# Reading the interface of a minibinder against MsrB

The starting design was a 69-residue minibinder modeled with its strands and loops lying across bacterial peptide methionine sulfoxide reductase MsrB, an enzyme that repairs oxidized methionine. All structures here were computed, and every effect on binding is a prediction drawn from them rather than a measurement.

Target sequence: MTDVKKTDAEWREELTPEQYAVCRCGGTEAPFTGEYWDTKTPGTYHCAGCGAPLFSSDTKYESGSGWPSFWDAIDENAVAEKTDTSHGMVRTEILCAKCDSHLGHVFPDGPQPTGFRYCTNSASLKLEPHDK

Starting binder: EVKEVELAGKKGIKIPLKKGLYAIAFKSDYKAPNKDDIYMVAYYDKDGNFLYMLNYYMKSPEELIKLLQ

The binder's first three strands gathered around the target's Phe32. Its fourth strand lay against target Pro31, Ser65 and Asp109, while its fifth ran past Trp67, His87, Met89, Arg91 and Phe107. This design served as the first lead.

## Trial 1: D29Y + N55D

Binder Asp29, in a loop, only grazed target Ser63, and Asn55, in the fifth strand, rested on target Phe107. D29Y + N55D was expected to raise affinity, and became the current lead.

Tyr29 lay along target Glu62, Ser63 and Gly64, with a backbone-to-backbone hydrogen bond to Ser63. Asp55 kept Phe107 and formed a salt bridge with target Arg117, despite the like charge of Asp109 nearby. Either change could explain the gain.

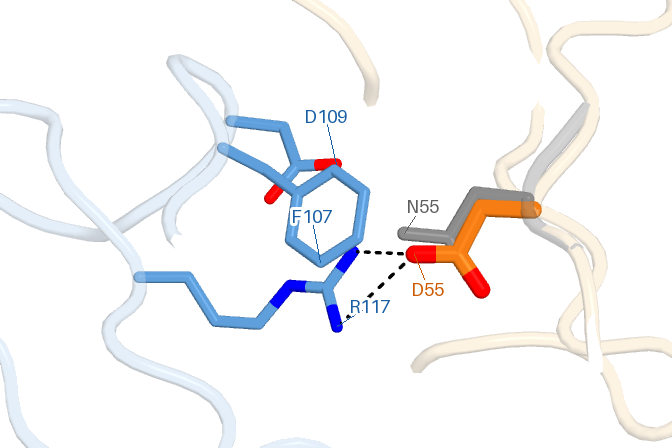
N55D with target Phe107, Asp109 and Arg117; close-ups show the old side chain gray, the new one orange and target residues blue. The close-ups each come from a single predicted structure, whose polar contacts are dashed; the text counts only contacts that most of the models share.

## Trial 2: L54Q

Binder Leu54, in the fifth strand, nestled against target His87, Met89 and Arg91. Computationally, the binder carrying L54Q bound less well than the current lead, which stayed.

Gln54 retained only Met89. A polar amide probably covers this patch less effectively than branched, nonpolar leucine.

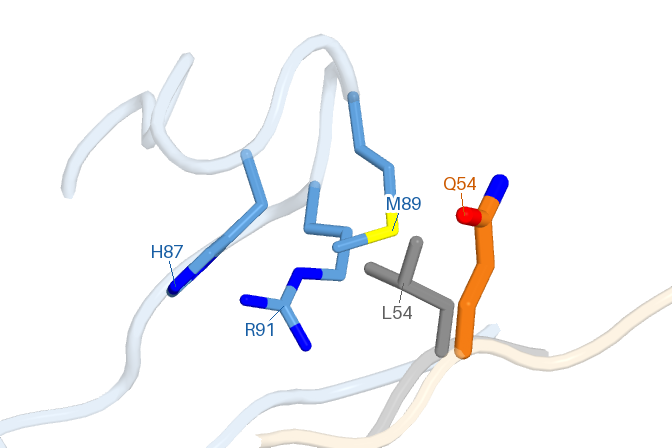
L54Q beside target His87, Met89 and Arg91.

## Trial 3: F26L + I38W

Binder Phe26, in the third strand, touched target Phe32, and Ile38, in the fourth, touched target Asp109. Versus the current lead, F26L + I38W was predicted to be a far weaker binder and was dropped.

No reliable binding arrangement emerged. Losing an aromatic partner for Phe32 or crowding in a tryptophan could each be responsible.

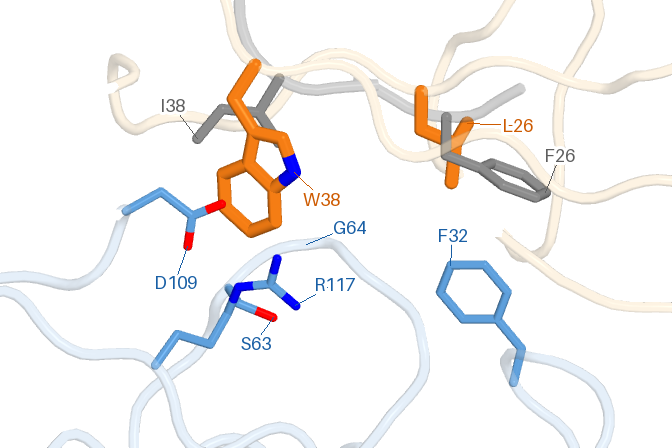
F26L + I38W with target Phe32, Ser63, Gly64, Asp109 and Arg117.

## Trial 4: F50N

Binder Phe50 reached from a loop across target Thr28, Glu29, Ala30, Pro31 and Trp67. With F50N, predicted engagement was severely impaired, so the lead stood.

The complex could not be modeled with confidence. Small, polar asparagine presumably cannot replace the broad surface of the ring.

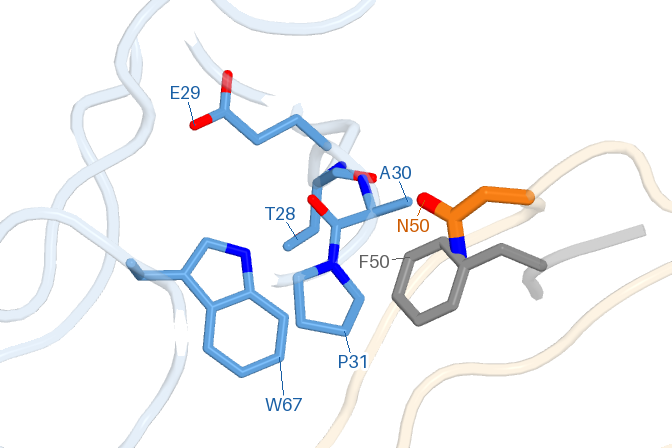
F50N beside target Thr28 through Pro31 and Trp67.

## Trial 5: A8W + A42E

Binder Ala8, in a loop, met target Phe32 and Trp37, while Ala42, in the fourth strand, met target Pro31. The modeled grip of A8W + A42E loosened greatly, and neither change was kept.

Its placement was uncertain. Tryptophan may have been too bulky, or glutamate may have put a charge against a nonpolar surface.

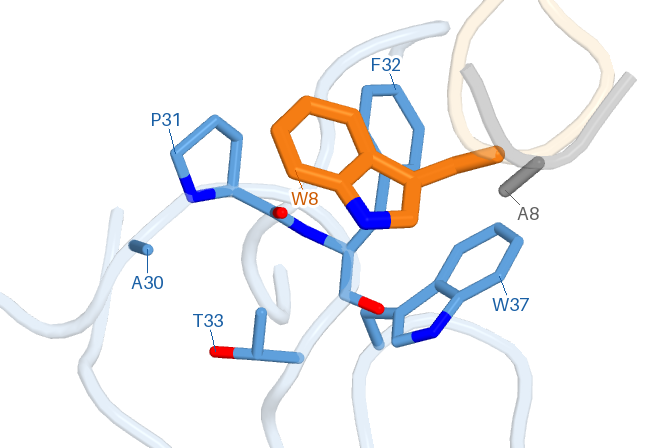
A8W, overlaid on the earlier pose, near target Pro31, Phe32 and Trp37.

## Trial 6: S28T

Binder Ser28, in a loop, hydrogen-bonded to the backbone of target Ser63. S28T was expected to raise affinity and joined the current lead.

Thr28 of the binder traded that bond for packing against target Gly64 and Ser65. Binder Phe26 also reached Ser65 and Met40 reached Trp67, although Ala8 lost Trp37. The added methyl group seems to have improved the local fit enough to outweigh the losses.

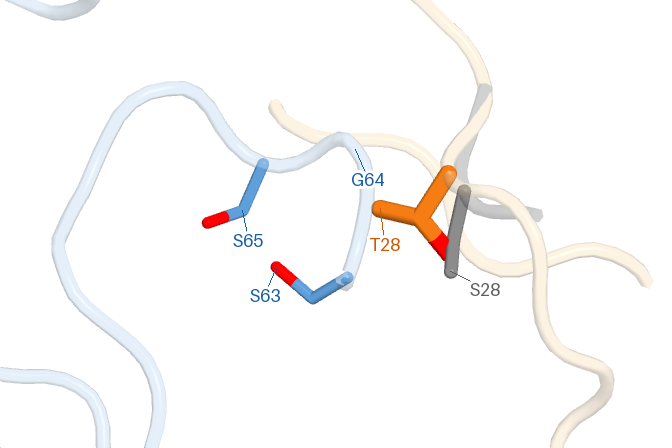
S28T beside target Ser63, Gly64 and Ser65.

## Trial 7: A32I + F50N

Binder Ala32, in a loop, skimmed target Asp109, and Phe50 still covered target Thr28 through Pro31. Computationally, A32I + F50N bound much less well than the current lead and was discarded.

There was no dependable pose. F50N alone had already had that effect, so little can be learned about Ile32 except that it offered no rescue.

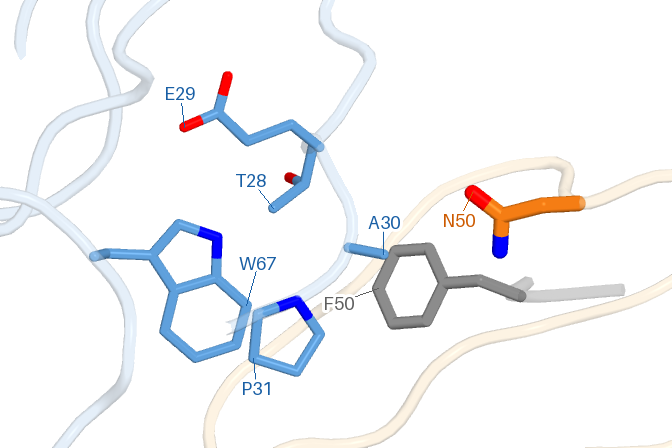
F50N with target Thr28 through Pro31 and Trp67.

## Trial 8: M40S + M53L

Binder Met40, in the fourth strand, leaned on target Ser65 and Trp67. Met53, in the fifth, also touched Trp67, and its backbone hydrogen-bonded to target Arg91. M40S + M53L was predicted to be a much weaker binder, leaving the current lead in place.

Leu53 preserved the methionine's contacts, but Ser40 scarcely reached its partners. Lost packing at position 40 is the likelier cause, though it was not isolated.

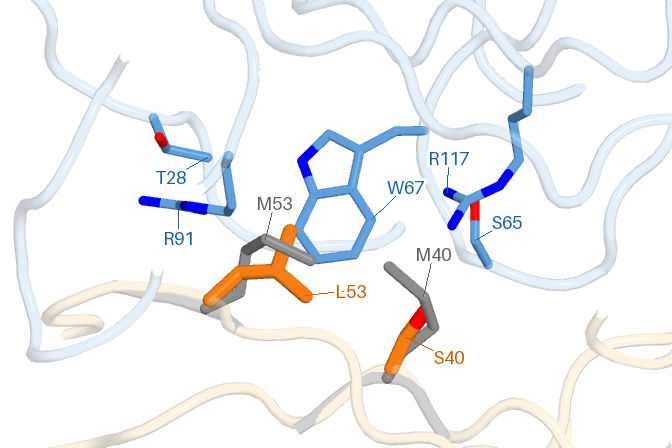
M40S + M53L with target Ser65, Trp67 and Arg91.

## Trial 9: L7F + L54R

Binder Leu7, in the first strand, touched target Phe32, and Leu54 now rested on target His87 and Met89. With L7F + L54R, predicted engagement was impaired, and the pair was set aside.

Phe7 added target Pro31, but Arg54 lost His87. The echo of L54Q suggests that position 54 prefers leucine to a polar side chain, although Phe7 may have contributed.

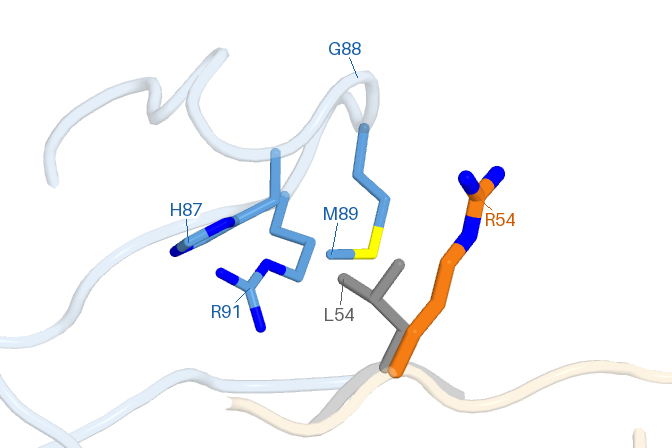
L54R beside target His87, Met89 and Arg91.

## Trial 10: P33F + Y57L

Binder Pro33, in a loop, lay against target Pro108 and Asp109. Tyr57, in the fifth strand, both contacted and hydrogen-bonded to Asp109. The predicted grip of P33F + Y57L loosened sharply, so the lead was retained.

The model gave no trustworthy pose. Leucine cannot supply tyrosine's hydroxyl, and replacing proline may have relaxed the loop; either could matter.

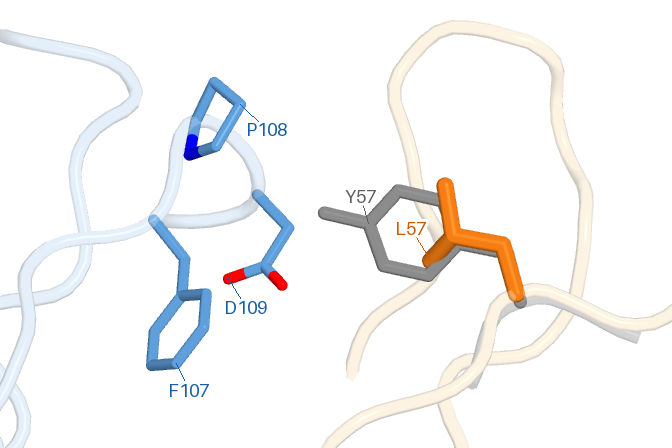
Y57L near target Phe107, Pro108 and Asp109.

## Trial 11: M40K

Binder Met40 still bridged target Ser65 and Trp67. M40K was expected to lower affinity greatly and was not adopted.

The binder found no convincing placement. Lysine is roughly as long as methionine, so the likely difficulty was burying its charge, perhaps worsened by nearby target Arg117.

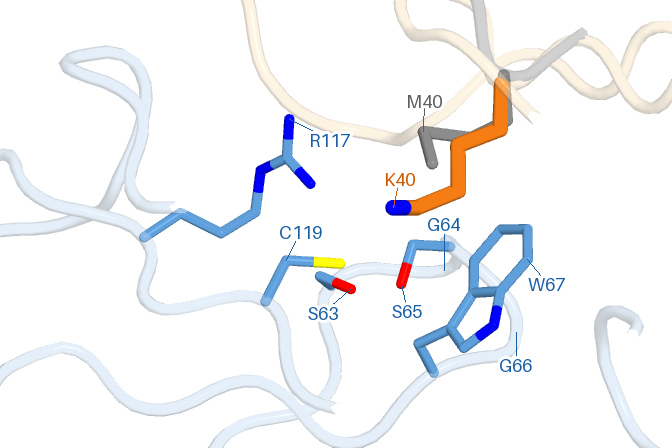
M40K, overlaid on the earlier pose, near target Ser65, Trp67 and Arg117.

## Trial 12: F26Y + Y30D

Binder Phe26 touched target Phe32 and Ser65, while loop residue Tyr30 touched target Tyr61, Ser63 and Pro111. Computationally, F26Y + Y30D bound favorably compared with the current lead and replaced it.

Tyr26 kept the ring's contacts and added a hydrogen bond to the Ser65 backbone, whereas Asp30 made only glancing contact. The new hydroxyl is the more plausible benefit, but the changes were not tested separately.

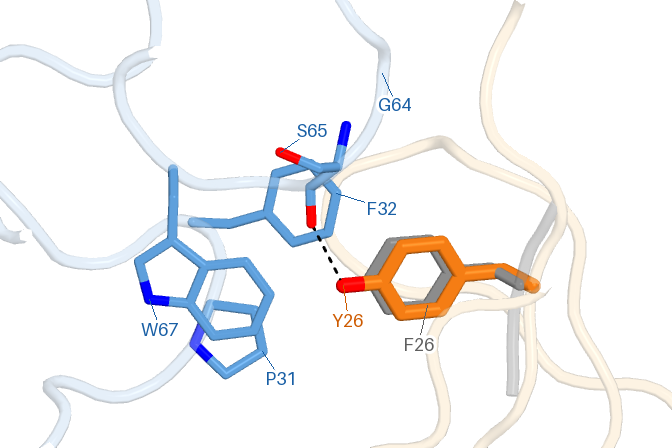
F26Y beside target Phe32, Gly64 and Ser65.

## Trial 13: Y29E + Y52N

Binder Tyr29 lined target Glu62 through Gly64, and Tyr52, in the fifth strand, rested on target His87. Y29E + Y52N was predicted to be far weaker than the current lead and went no further.

Its pose was unresolved. Both aromatic surfaces were gone, and Glu29 may also have been repelled by target Glu62.

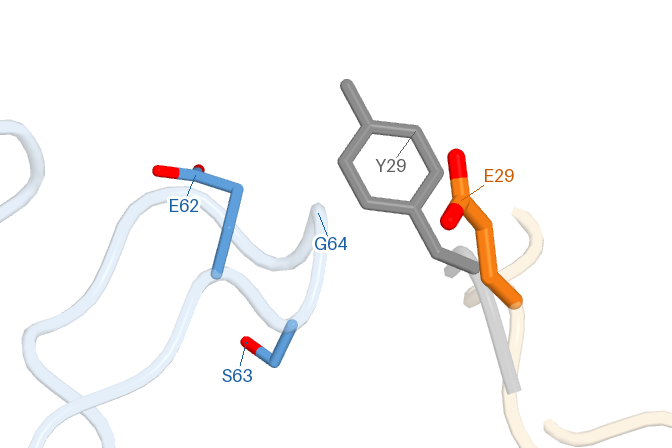
Y29E beside target Glu62, Ser63 and Gly64.

## Trial 14: Y52S

This change removed the ring of binder Tyr52 from target His87. With Y52S, predicted engagement was impaired, so tyrosine stayed.

Ser52 hardly reached His87, suggesting that the ring's packing was useful. Elsewhere, binder Asp30 gained packing and a hydrogen bond with target Tyr61, but also approached the like-charged Asp109.

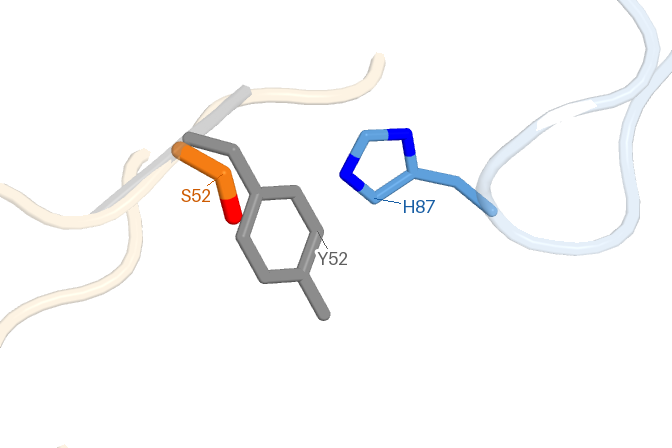
Y52S beside target His87.

## Trial 15: P33S

In the current lead, binder Pro33 touched target Asp109. The modeled grip of P33S loosened substantially, and proline was kept.

Ser33 made no lasting contact with the target. That small loss hardly explains so large an effect, so proline may also hold the loop in shape.

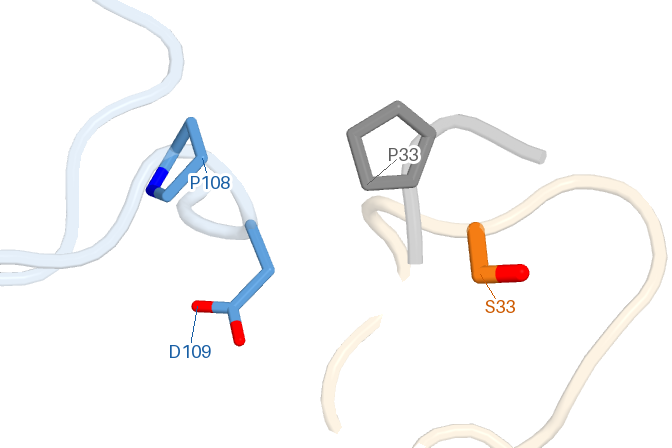
P33S near target Pro108 and Asp109.

## Trial 16: M40I + M53P

Binder Met40 lay on target Ser65 and Trp67, while Met53 contacted Trp67 and bonded through its backbone to target Arg91. M40I + M53P was expected to raise affinity and became the current lead.

Ile40 kept its predecessor's partners and, unlike serine or lysine, offered uncharged bulk. Pro53 kept Trp67 and added target Thr28. The Arg91 bond survived, presumably through the carbonyl, since proline lacks a backbone NH. Binder Leu54 also regained Arg91. Less flexible residues may have helped, though neither can be credited alone.

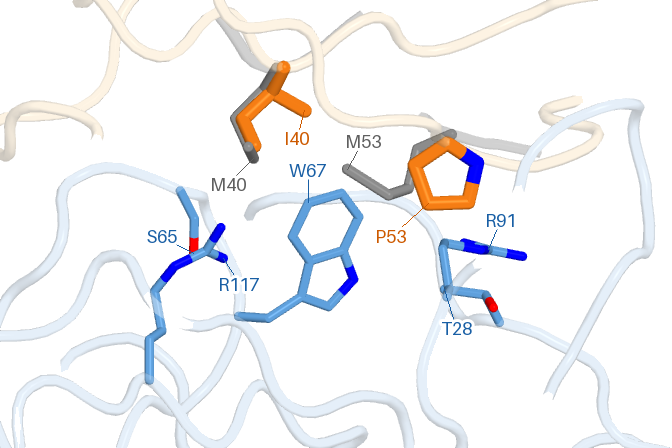
M40I + M53P with target Thr28, Ser65, Trp67 and Arg91.

## Trial 17: F50M + P53A

Binder Phe50 covered target Thr28 through Pro31, and Pro53 engaged target Thr28, Trp67 and Arg91. Computationally, F50M + P53A bound far less well than the current lead, which remained.

No pose was well supported. Methionine may be a poor substitute for a flat ring, but alanine also reduced the bulk at position 53.

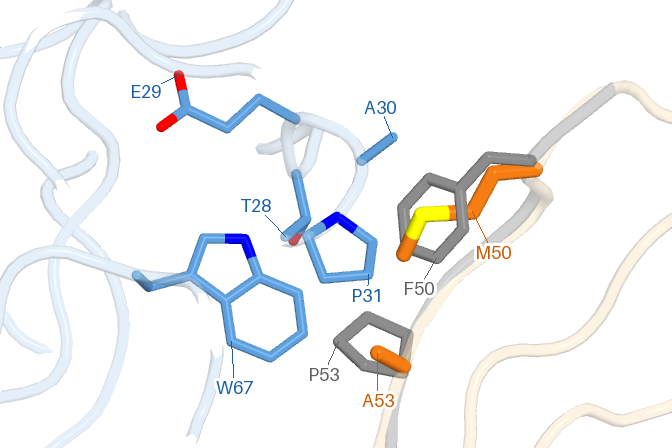
F50M + P53A, overlaid on the earlier pose, near target Thr28 through Pro31 and Trp67.

## Trial 18: L7E + L54P

Binder Leu7 touched target Phe32, and Leu54 touched target His87, Met89 and Arg91. L7E + L54P was predicted to be a much weaker binder and was not carried forward.

The complex was again uncertain. Glutamate probably suits Phe32 poorly, and a second consecutive proline may have distorted the fifth strand while giving up leucine's reach.

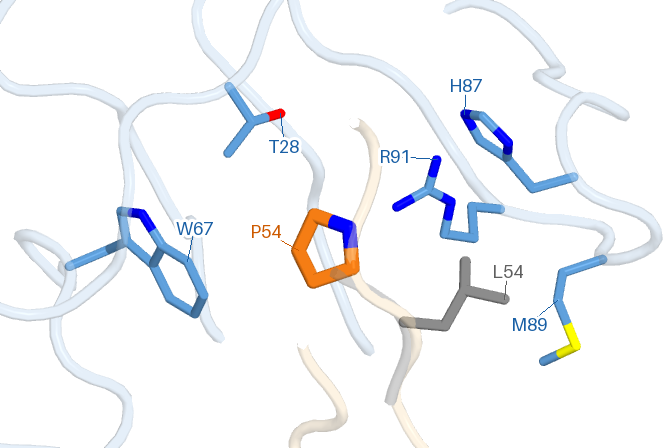
L54P, overlaid on the earlier pose, near target His87, Met89 and Arg91.

## The resulting design

The best design came from trial 16 and carried F26Y + S28T + D29Y + Y30D + M40I + M53P + N55D. It was predicted to bind far better than the start, with a confidently modeled interface.

Final binder: EVKEVELAGKKGIKIPLKKGLYAIAYKTYDKAPNKDDIYIVAYYDKDGNFLYPLDYYMKSPEELIKLLQ

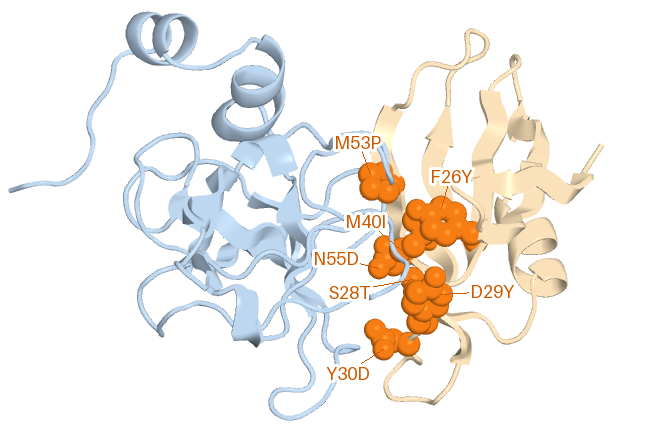
The final complex, with the target pale blue, the binder pale orange and the changed side chains as orange spheres.

## What this target wants from a binder

Changes made singly give the clearest guidance. The predictions favor binder Phe50 over the target's Thr28–Pro31 loop, an uncharged hydrophobic residue at 40 against Ser65 and Trp67, and proline at 33 beside Asp109. They also favor Leu54 and an aromatic ring at 52 against His87, and threonine at 28 against Gly64 and Ser65.

Paired changes more tentatively support binder tyrosines at 26 and 29 along the target's Glu62–Ser65 loop, Pro53 against Trp67, Asp55 opposite Arg117, and Tyr57 bonded to Asp109.

The predictions discourage a charge at binder position 40, small polar replacements at 33, 50 or 52, and polar side chains at 54. Overall, they favor close nonpolar and aromatic packing, with polar groups placed where the target offers a partner.